Designing a minibinder against the putative Nudix hydrolase NudL

A tryptophan on a strand of the putative Nudix hydrolase NudL was the landmark of this site, lying beneath the binder's second and third helices. The binder had 89 residues, and each variant was made from, and compared with, the best design so far. The structures are predictions, and binding changes were judged by a computed score for the interface, with nothing measured at the bench.

Target sequence: MTRPPGWLDPLLDRLGTARAEDFTRLATPESGGRESAVLVLLGEESGTGPDVLVLQRAATLRNHAGQPAFPGGAADPEDADASATALREANEEVDLDPASVTVLAELPKLWIPVSDFLVTPVLAWWHDPHPVHPREPAEVAHVARLPIAELVDPENRMQVRHPSGWIGPAFSVRGMLVWGFTAGVLNTLLEMGGWARPWPRSRVVELPPTGAAPAPSAGTDAVDESPVR

Starting binder: FEIRARPGLTFEQIEEILEIPKEMFKDYLEHGGPILFLYTINESLMLLVMALEEMLEEAEEEGDEERAEEIRELIEEIREAMRKVQEEM

Structure prediction before any mutation:
């Protein structure tokens, strides 16, 4: 197994002492709940630094947004554990080779009662990155590696409003607007890794009908990251 | 992985299920907890609104105005709950 890079050490050290209560308040229900997993795949690309793999689901008449998500899905009877589920689903969705991945941890299960899913986030290191792509474009619109440096940049963080009335924090990176549950998991990992930066909570944008992120220069007060005027 | 509400929920089942995220939030207010817990609560509430919006569309197409008004009232109750959860985020 390839050793994880040193920039993962703060996250791995924090996880080594983490308890379930650091992620959720709720014990797993005694009965019910469908087992599922998502893959939180951390990698490093030459020139852009550390990143995380996120896909955007294809928009349909029944969903307003191509909702961003980690690769993942429900457990099959033959999956040995949550890690097997996450890797199998990632292969099926974006052609990820399971042999290119080293699993680092299975995080505490998260329960979303209305969905009946128990979701295990599986943290992994992409020790042998390779090209990935949607295997079923009708279900996955595209997949991207989102640089952590861009995810933590305050200019790429805002609140979004969903048509249901939900408002919450989001990331706008590489043309992908990451919100909802996926944003919650990302935020938690950025905090635990010691990478998070303060960001302004006052900017609110509407979630687009197709899930496309608003262009930074089209309707925002873009901040020039170059020298001060 | 797209997280969705259980298929086939009735209005009455949604009323019953809504108590779960409400109790989760009450627990958070009493004991505190991680922000990710609030995300799971808000995701649940959002999924309920989306399911109710589909039901509302059906009730309106069928001309069942009594049911439609019941659904609208529940949606507003859930939206108020979401606003309160968001205030903690």
């Amino acid at each position: 197994m390839t050793r994880p890079p040193g920039w993962l050490d703060p996250l791995l050290d924090r996880l080594g002492t983490a308890r379930a209560e650091d992620f959720t308040r709720l014990a797993t229900p005694e009965s019910g709940g469908r087992e599922s997993a998502v893959l939180v795949l951390l990698g490093e690309e030459s020139g852009t630094g550390p990143d995380v793999l996120v896909l955007q689901r294809a928009a349909t008449l029944r969903n307003h947004a191509g909702q961003p998500a980690f690769p993942g899905g429900a457990a099959d009877p033959e999956d040995a554990d949550a890690s097997a589920t996450a890797l199998r689903e990632a292969n099926e969705e974006v052609d990820l080779d399971p042999a290119s991945v080293t699993v680092l941890a299975e995080l505490p299960k998260l329960w979303i009662p209305v969905s009946d899913f128990l979701v295990t986030p599986v943290l992994a290191w992409w020790h042998d990155p390779h090209p990935v792509h949607p295997r079923e474009p009708a279900e996955v619109a595209h997949v991207a590696r989102l640089p952590i440096a861009e995810l933590v940049d305050p200019e790429n963080r805002m609140q979004v409003r969903h048509p249901s009335g939900w408002i919450g924090p989001a990331f706008s990176v590489r043309g992908m607007l990451v919100w909802g549950f996926t944003a919650g998991v990302l935020n938690t990992l950025l905090e635990m890794g010691g990478w998070a930066r303060p960001w302004p909570r006052s900017r609110v944008v509407e979630l687009p009908p197709t899930g496309a992120a608003p262009a930074p220069s089209a309707g925002t007060d873009a901040v020039d990251e170059s020298p001060v005027r | 992985f797209e997280i969705r509400a259980r298929p086939g929920l009735t209005f009455e089942q949604i009323e019953e299920i809504l108590e779960i995220p409400k109790e989760m939030f009450k627990d958070y207010l009493e004991h505190g907890g991680p922000i990710l817990f609030l995300y799971t609560i808000n995701e649940s509430l959002m999924l309920l609104v989306m399911a109710l919006e589909e039901m509302l569309e059906e009730a309106e197409e069928e001309g069942d105005e009594e049911r439609a008004e019941e659904i609208r009232e529940l949606i507003e109750e859930i939206r108020e709950a979401m606003r309160k959860v968001q205030e903690e985020m």

The tryptophan was the target's Trp166. The binder's second helix also covered the target's Phe181, Leu110 and Val114, while its N-terminal loop reached toward Phe117.

1. F1M/Y39L/N42D was far inferior by the score. The binder's Phe1 had nestled against the target's Val38 and Phe117, Tyr39 against Pro169 and Gly184, and Asn42 against Trp166. The variant could not be placed reliably on the target, so the loss could not be traced to any one mutation.

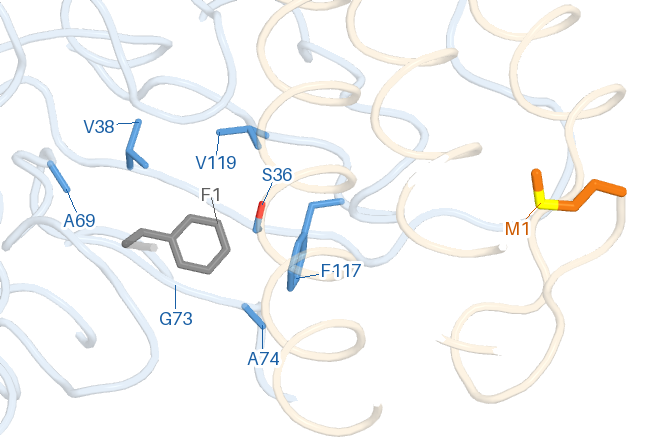
F1M, overlaid on the earlier design's pose near target Val38, Phe117 and Val119, with the old side chain gray, the new one orange and target residues blue. Dashes in these pictures mark polar contacts in a single prediction; some don't hold up in repeat predictions, and the text doesn't count them.

2. G32Y, alone, proved far inferior. The binder's Gly32, in the loop before the second helix, had made a backbone hydrogen bond to the target's Arg25. Tyrosine found no lasting partner, and the first helix lost contacts with target Arg25, Pro113 and Val114. Glycine allows backbone angles that other residues resist, so this turn may have depended on it.

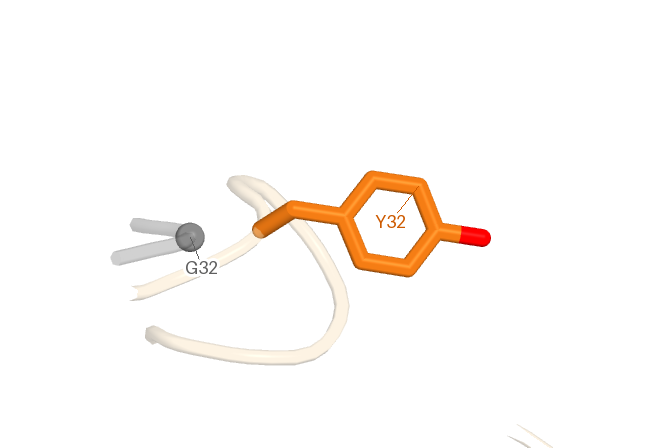
G32Y, with no target residue near enough to draw.

3. With R6E/P34Y/M82I, the design was again far inferior by the score. Binder Arg6 had lain against target Asp116, Pro34 against Asp22, Phe23 and Thr24, and Met82 against Gly165 and Trp166. No dependable pose emerged. A glutamate near Asp116 or a bulky ring replacing the proline could each have been costly.

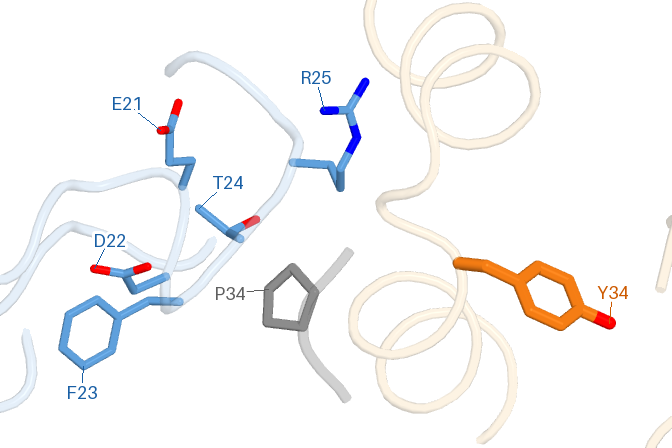
P34Y, overlaid on the earlier design's pose beside target Asp22, Phe23 and Thr24.

4. R79H left the score essentially unchanged and was not kept. In the binder's third helix, histidine preserved the arginine's hydrogen bond to the backbone of target Ser164 and also rested against that residue. A hydrogen-bond donor seemed to suffice here, without arginine's length.

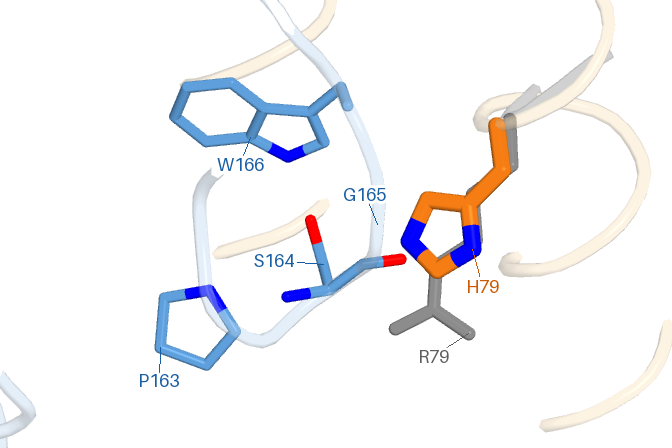
R79H beside target Pro163, Ser164 and Trp166.

5. A5K/L36A/R79H came out far inferior. Binder position 5 only grazed the target before and after, and His79 kept its hydrogen bond. Leu36, at the start of the second helix, had covered the target's Leu110, Gly184 and Val185, a patch that alanine scarcely reached. Since R79H alone had been neutral, the lost hydrophobic packing was the likeliest cause, though A5K was not excluded.

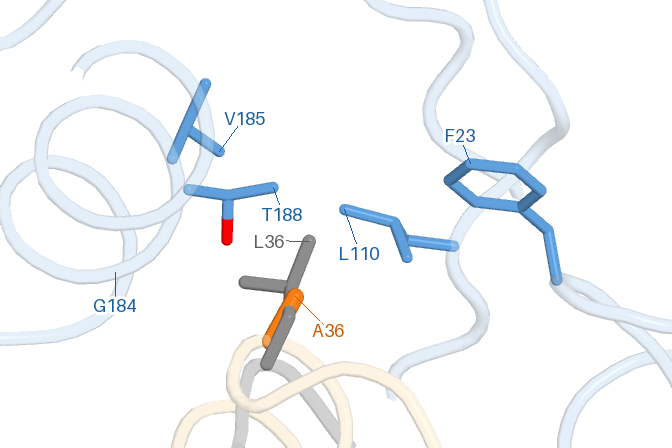
L36A among target Phe23, Leu110, Gly184 and Val185.

6. E43D made no real difference to the score, and glutamate stayed. The binder's Glu43, in the second helix, had lain against target Ile112 and Phe181 and hydrogen-bonded to the Phe181 backbone. The shorter aspartate kept that bond, added one to Trp166 and shifted its packing to Gly180, apparently an even trade.

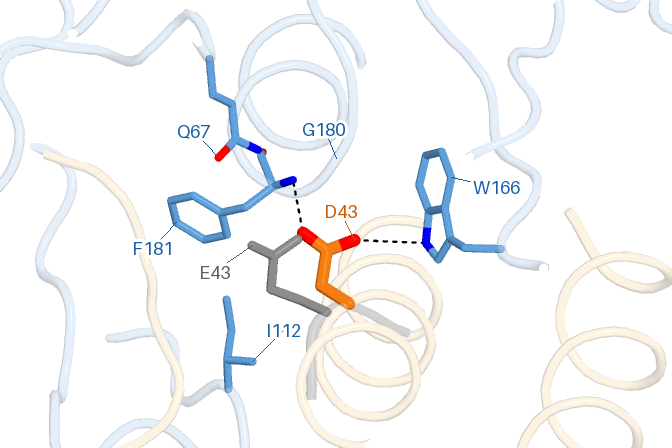
E43D near target Trp166, Gly180 and Phe181.

7. A5Y/L36H/V49A was inferior by the score. The binder's His36 left the leucine's hydrophobic patch to hydrogen-bond with the backbone of target Asp22 and Phe23, and the pose shifted. Ala49 lost the valine's contact with target Ser164, while Tyr5 stayed peripheral. The new polar bonds apparently did not repay the lost packing.

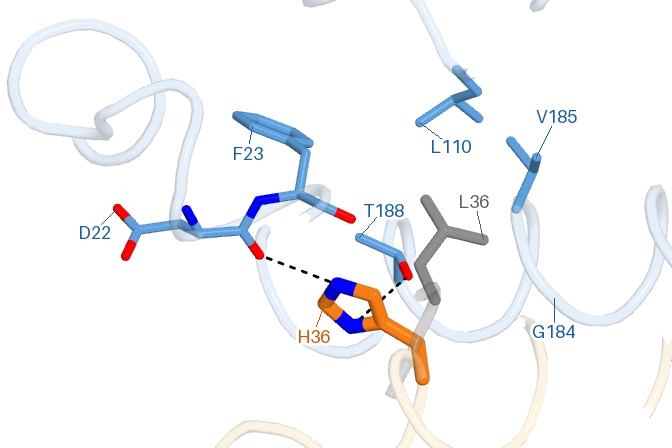
L36H with target Asp22, Phe23 and Leu110.

8. For R4P/L36W/N42M, the result was far inferior. The contacts at the mutated positions looked reasonable: binder Pro4 gained target Phe117, Trp36 lay against Phe23, Leu110, Val185 and Thr188, and Met42 stayed on Trp166. Elsewhere, however, binder Arg6 and Glu43 lost their hydrogen bonds to the backbone of target Val114 and Phe181. A stiffened loop or an oversized ring may have unseated them.

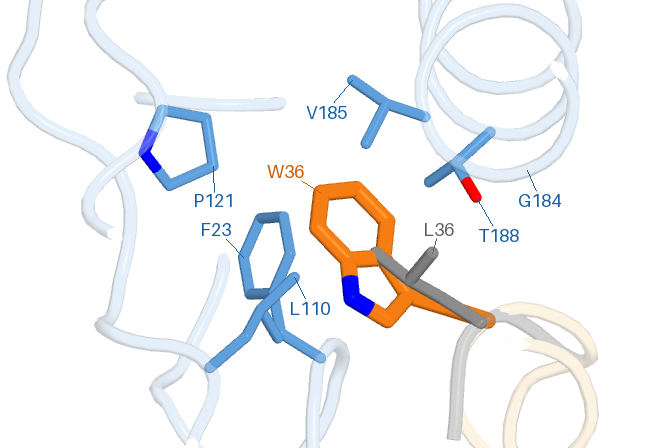
L36W among target Phe23, Leu110, Val185 and Thr188.

9. T40L scored about level and was set aside. Leucine at this position in the binder's second helix kept the threonine's contacts with target Ile112 and Phe181 and added Thr24 and Leu110, while binder Pro34 lost Thr24. There was room for a larger hydrophobic group, but no predicted gain in binding.

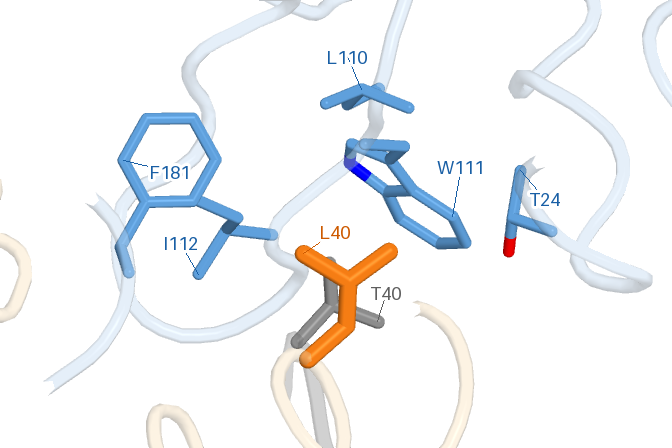
T40L near target Thr24, Leu110, Ile112 and Phe181.

10. P34A/L36E/Y39S was far inferior by the score. The binder's Ala34 and Ser39 no longer held the target surfaces that proline and tyrosine had covered, and Glu36 only brushed target Thr188. Two side chains had shrunk and a charge had replaced leucine on a hydrophobic patch. Any of these could have hurt.

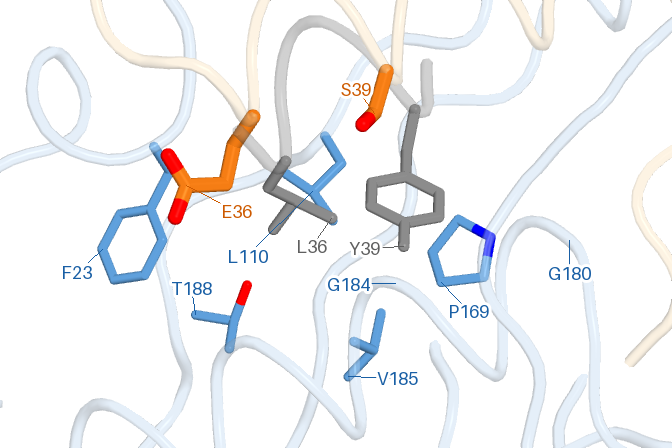
L36E and Y39S near target Leu110, Pro169, Gly184 and Thr188.

11. The single mutation E43R gave a far inferior design. The binder's arginine lost the packing on target Ile112 and Phe181, along with the hydrogen bond to the Phe181 backbone, and only skimmed Gln67, Trp166 and Trp179. Given that aspartate had been tolerated, arginine's length, positive charge or both probably suited this recess poorly.

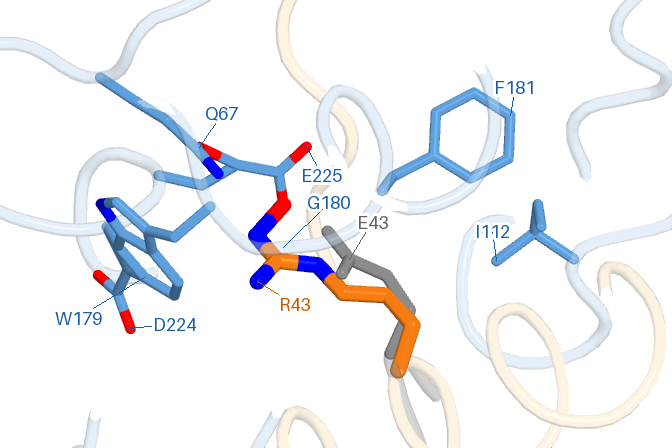
E43R near target Gln67, Trp179 and Phe181.

12. E43D/M50A/M82N also scored as far inferior. Binder Asp43 still bonded to the backbone of target Phe181, but Ala50 lost the methionine's hold on His162. Asn82 stayed on target Trp166 and bonded to the Ile167 backbone, giving up Gly165. E43D had been neutral alone, so suspicion fell on the loss of one or both methionines, whose flexible side chains fit well against rings.

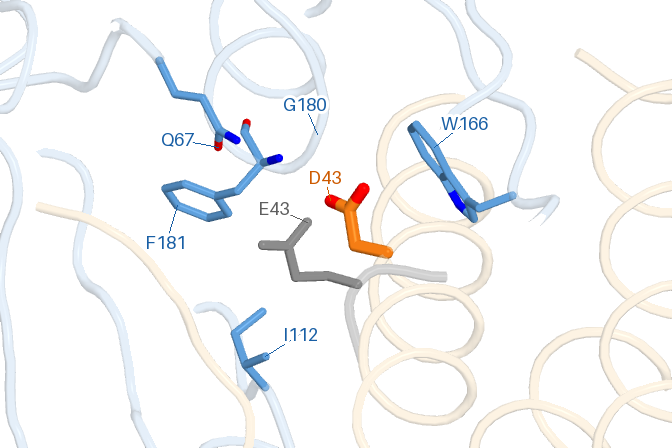
E43D with target Ile112, Trp166 and Phe181.

13. F1M was superior by the score and became the best design so far. At the binder's N terminus, methionine kept the phenylalanine's contacts with target Ser36, Val38, Gly72, Gly73 and Phe117, and its backbone hydrogen bond with Phe70, while also reaching Val119. A flexible chain may have fitted this pocket more closely than a rigid ring. The result also suggested that Y39L, N42D or both had caused the loss in variant 1.

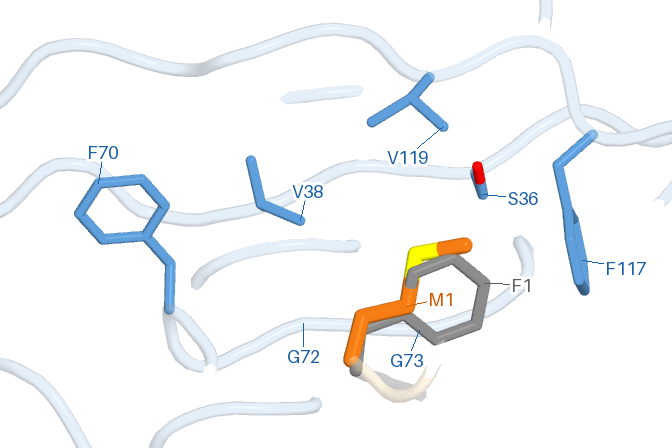
F1M among target Val38, Phe70, Phe117 and Val119.

14. E43N, made with Met1 now in place, scored much the same and was not adopted. The binder's asparagine stayed against target Gly180 and exchanged the glutamate's Phe181 contacts for a hydrogen bond to Trp166. A negative charge therefore seemed unnecessary here, provided the side chain was polar and modest in size.

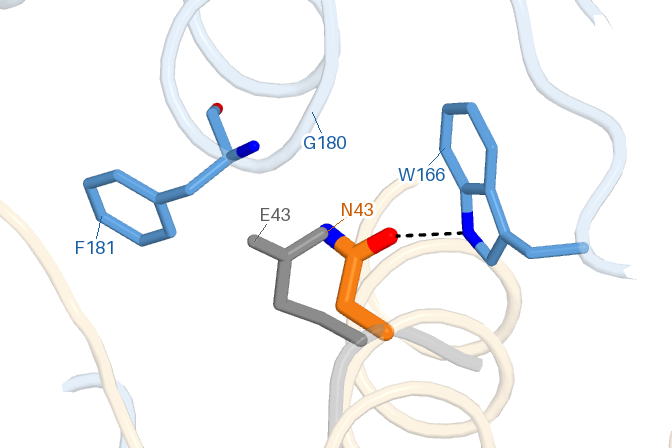
E43N beside target Trp166, Gly180 and Phe181.

15. By the score, F37V/E43N/M82I was far inferior. The binder's Phe37 had covered target Thr24 and Arg25, whereas valine only grazed Leu26. Ile82 largely withdrew from target Gly165 and Trp166, and Asn43 rested on Phe181. With E43N neutral alone, the likely fault was that one or both of the branched replacements lacked the necessary reach.

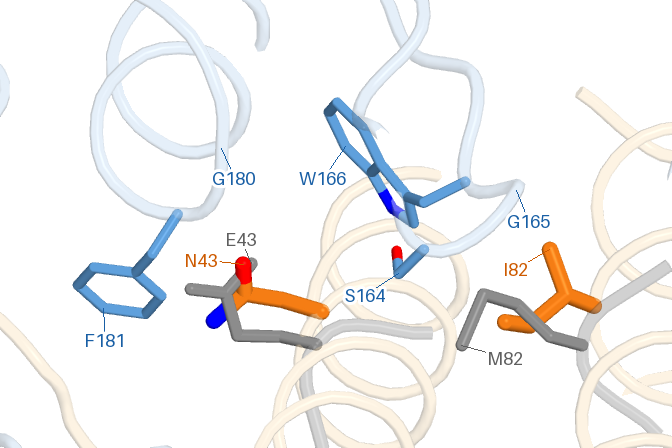
E43N and M82I near target Gly165, Trp166 and Phe181.

16. I17L/S44N/E53M was superior by the score, and all three mutations were carried forward. In the binder's second helix, Ser44 had by then only loose contact with the target, but asparagine lay against Val114 and hydrogen-bonded to its backbone. Met53 settled on target Pro163 and Ser164, which glutamate had merely grazed. In the first helix, Leu17 gave up the isoleucine's contact with Val114. Binder Arg6 also gained a salt bridge to target Asp116. Asn44 and Met53 were plausible sources of the gain, but neither was tested alone.

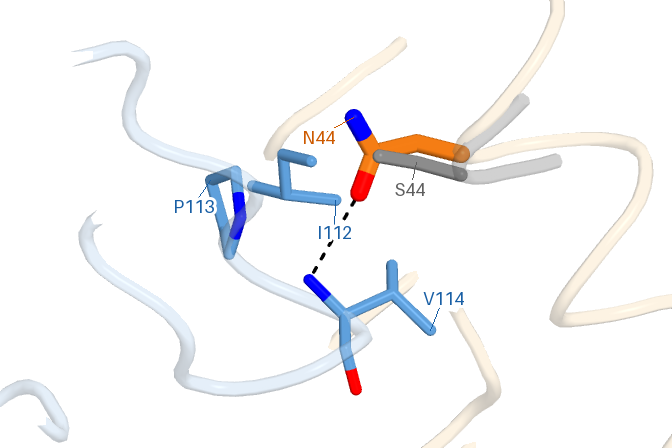
S44N beside target Ile112, Pro113 and Val114.

17. Y39W turned out inferior and was dropped. The binder's tryptophan kept the tyrosine's contacts with target Pro169 and Gly184 and added Gly180 and Ala183. Meanwhile, binder Glu43 lost target Gly180 and Gln86 lost Trp166. The larger ring may have gained its extra surface by crowding its neighbours.

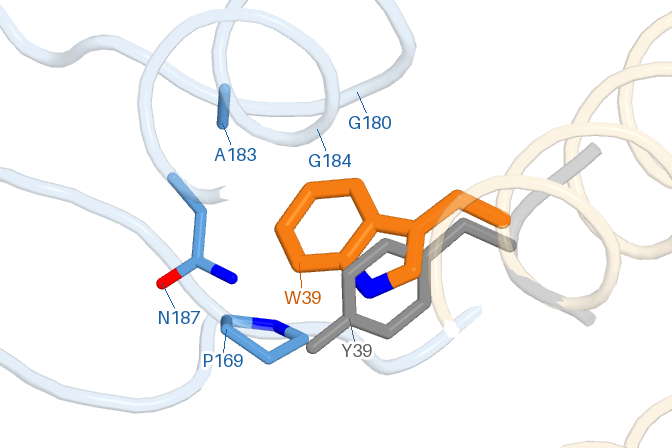
Y39W near target Pro169, Gly180, Ala183 and Gly184.

The best design overall was variant 16, carrying F1M/I17L/S44N/E53M. It was superior to the start by the score, and its interface was predicted with confidence.

Final binder: MEIRARPGLTFEQIEELLEIPKEMFKDYLEHGGPILFLYTINENLMLLVMALMEMLEEAEEEGDEERAEEIRELIEEIREAMRKVQEEM

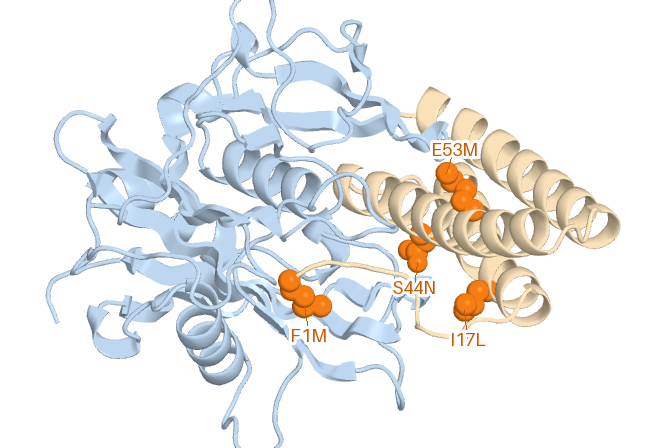
The whole final complex, with the target pale blue, the binder pale orange and the side chains that differ from the start as orange spheres.

The predictions favored a binder with well-fitted hydrophobic side chains. The clearest gain came from methionine at binder position 1, in the pocket by target Val38 and Phe117. Binder Leu36 on target Leu110, Tyr39 on Pro169 and Gly184, and Pro34 and Phe37 around Thr24 also appeared to carry the interface, as did Met50 on His162 and Met82 on Trp166. Apart from Tyr39, these were changed only in combination, so their individual importance remained uncertain.

Among polar contacts, the predictions favored side chains that could meet the target's exposed backbone. Binder position 43, by target Gly180 and Phe181, accepted glutamate, aspartate or asparagine, and position 79, by Ser164, accepted arginine or histidine. Asn44 at target Val114 and Met53 at Pro163 were favored as part of a group.

The computed results argued against arginine at binder position 43, tryptophan at 39 and tyrosine in place of Gly32. Less directly, they argued against making position 36 tiny, polar or very bulky, and against trimming the side chains at 37, 50 and 82. Extra contact was not enough in itself, and was best sought where it left neighbouring residues seated on the target.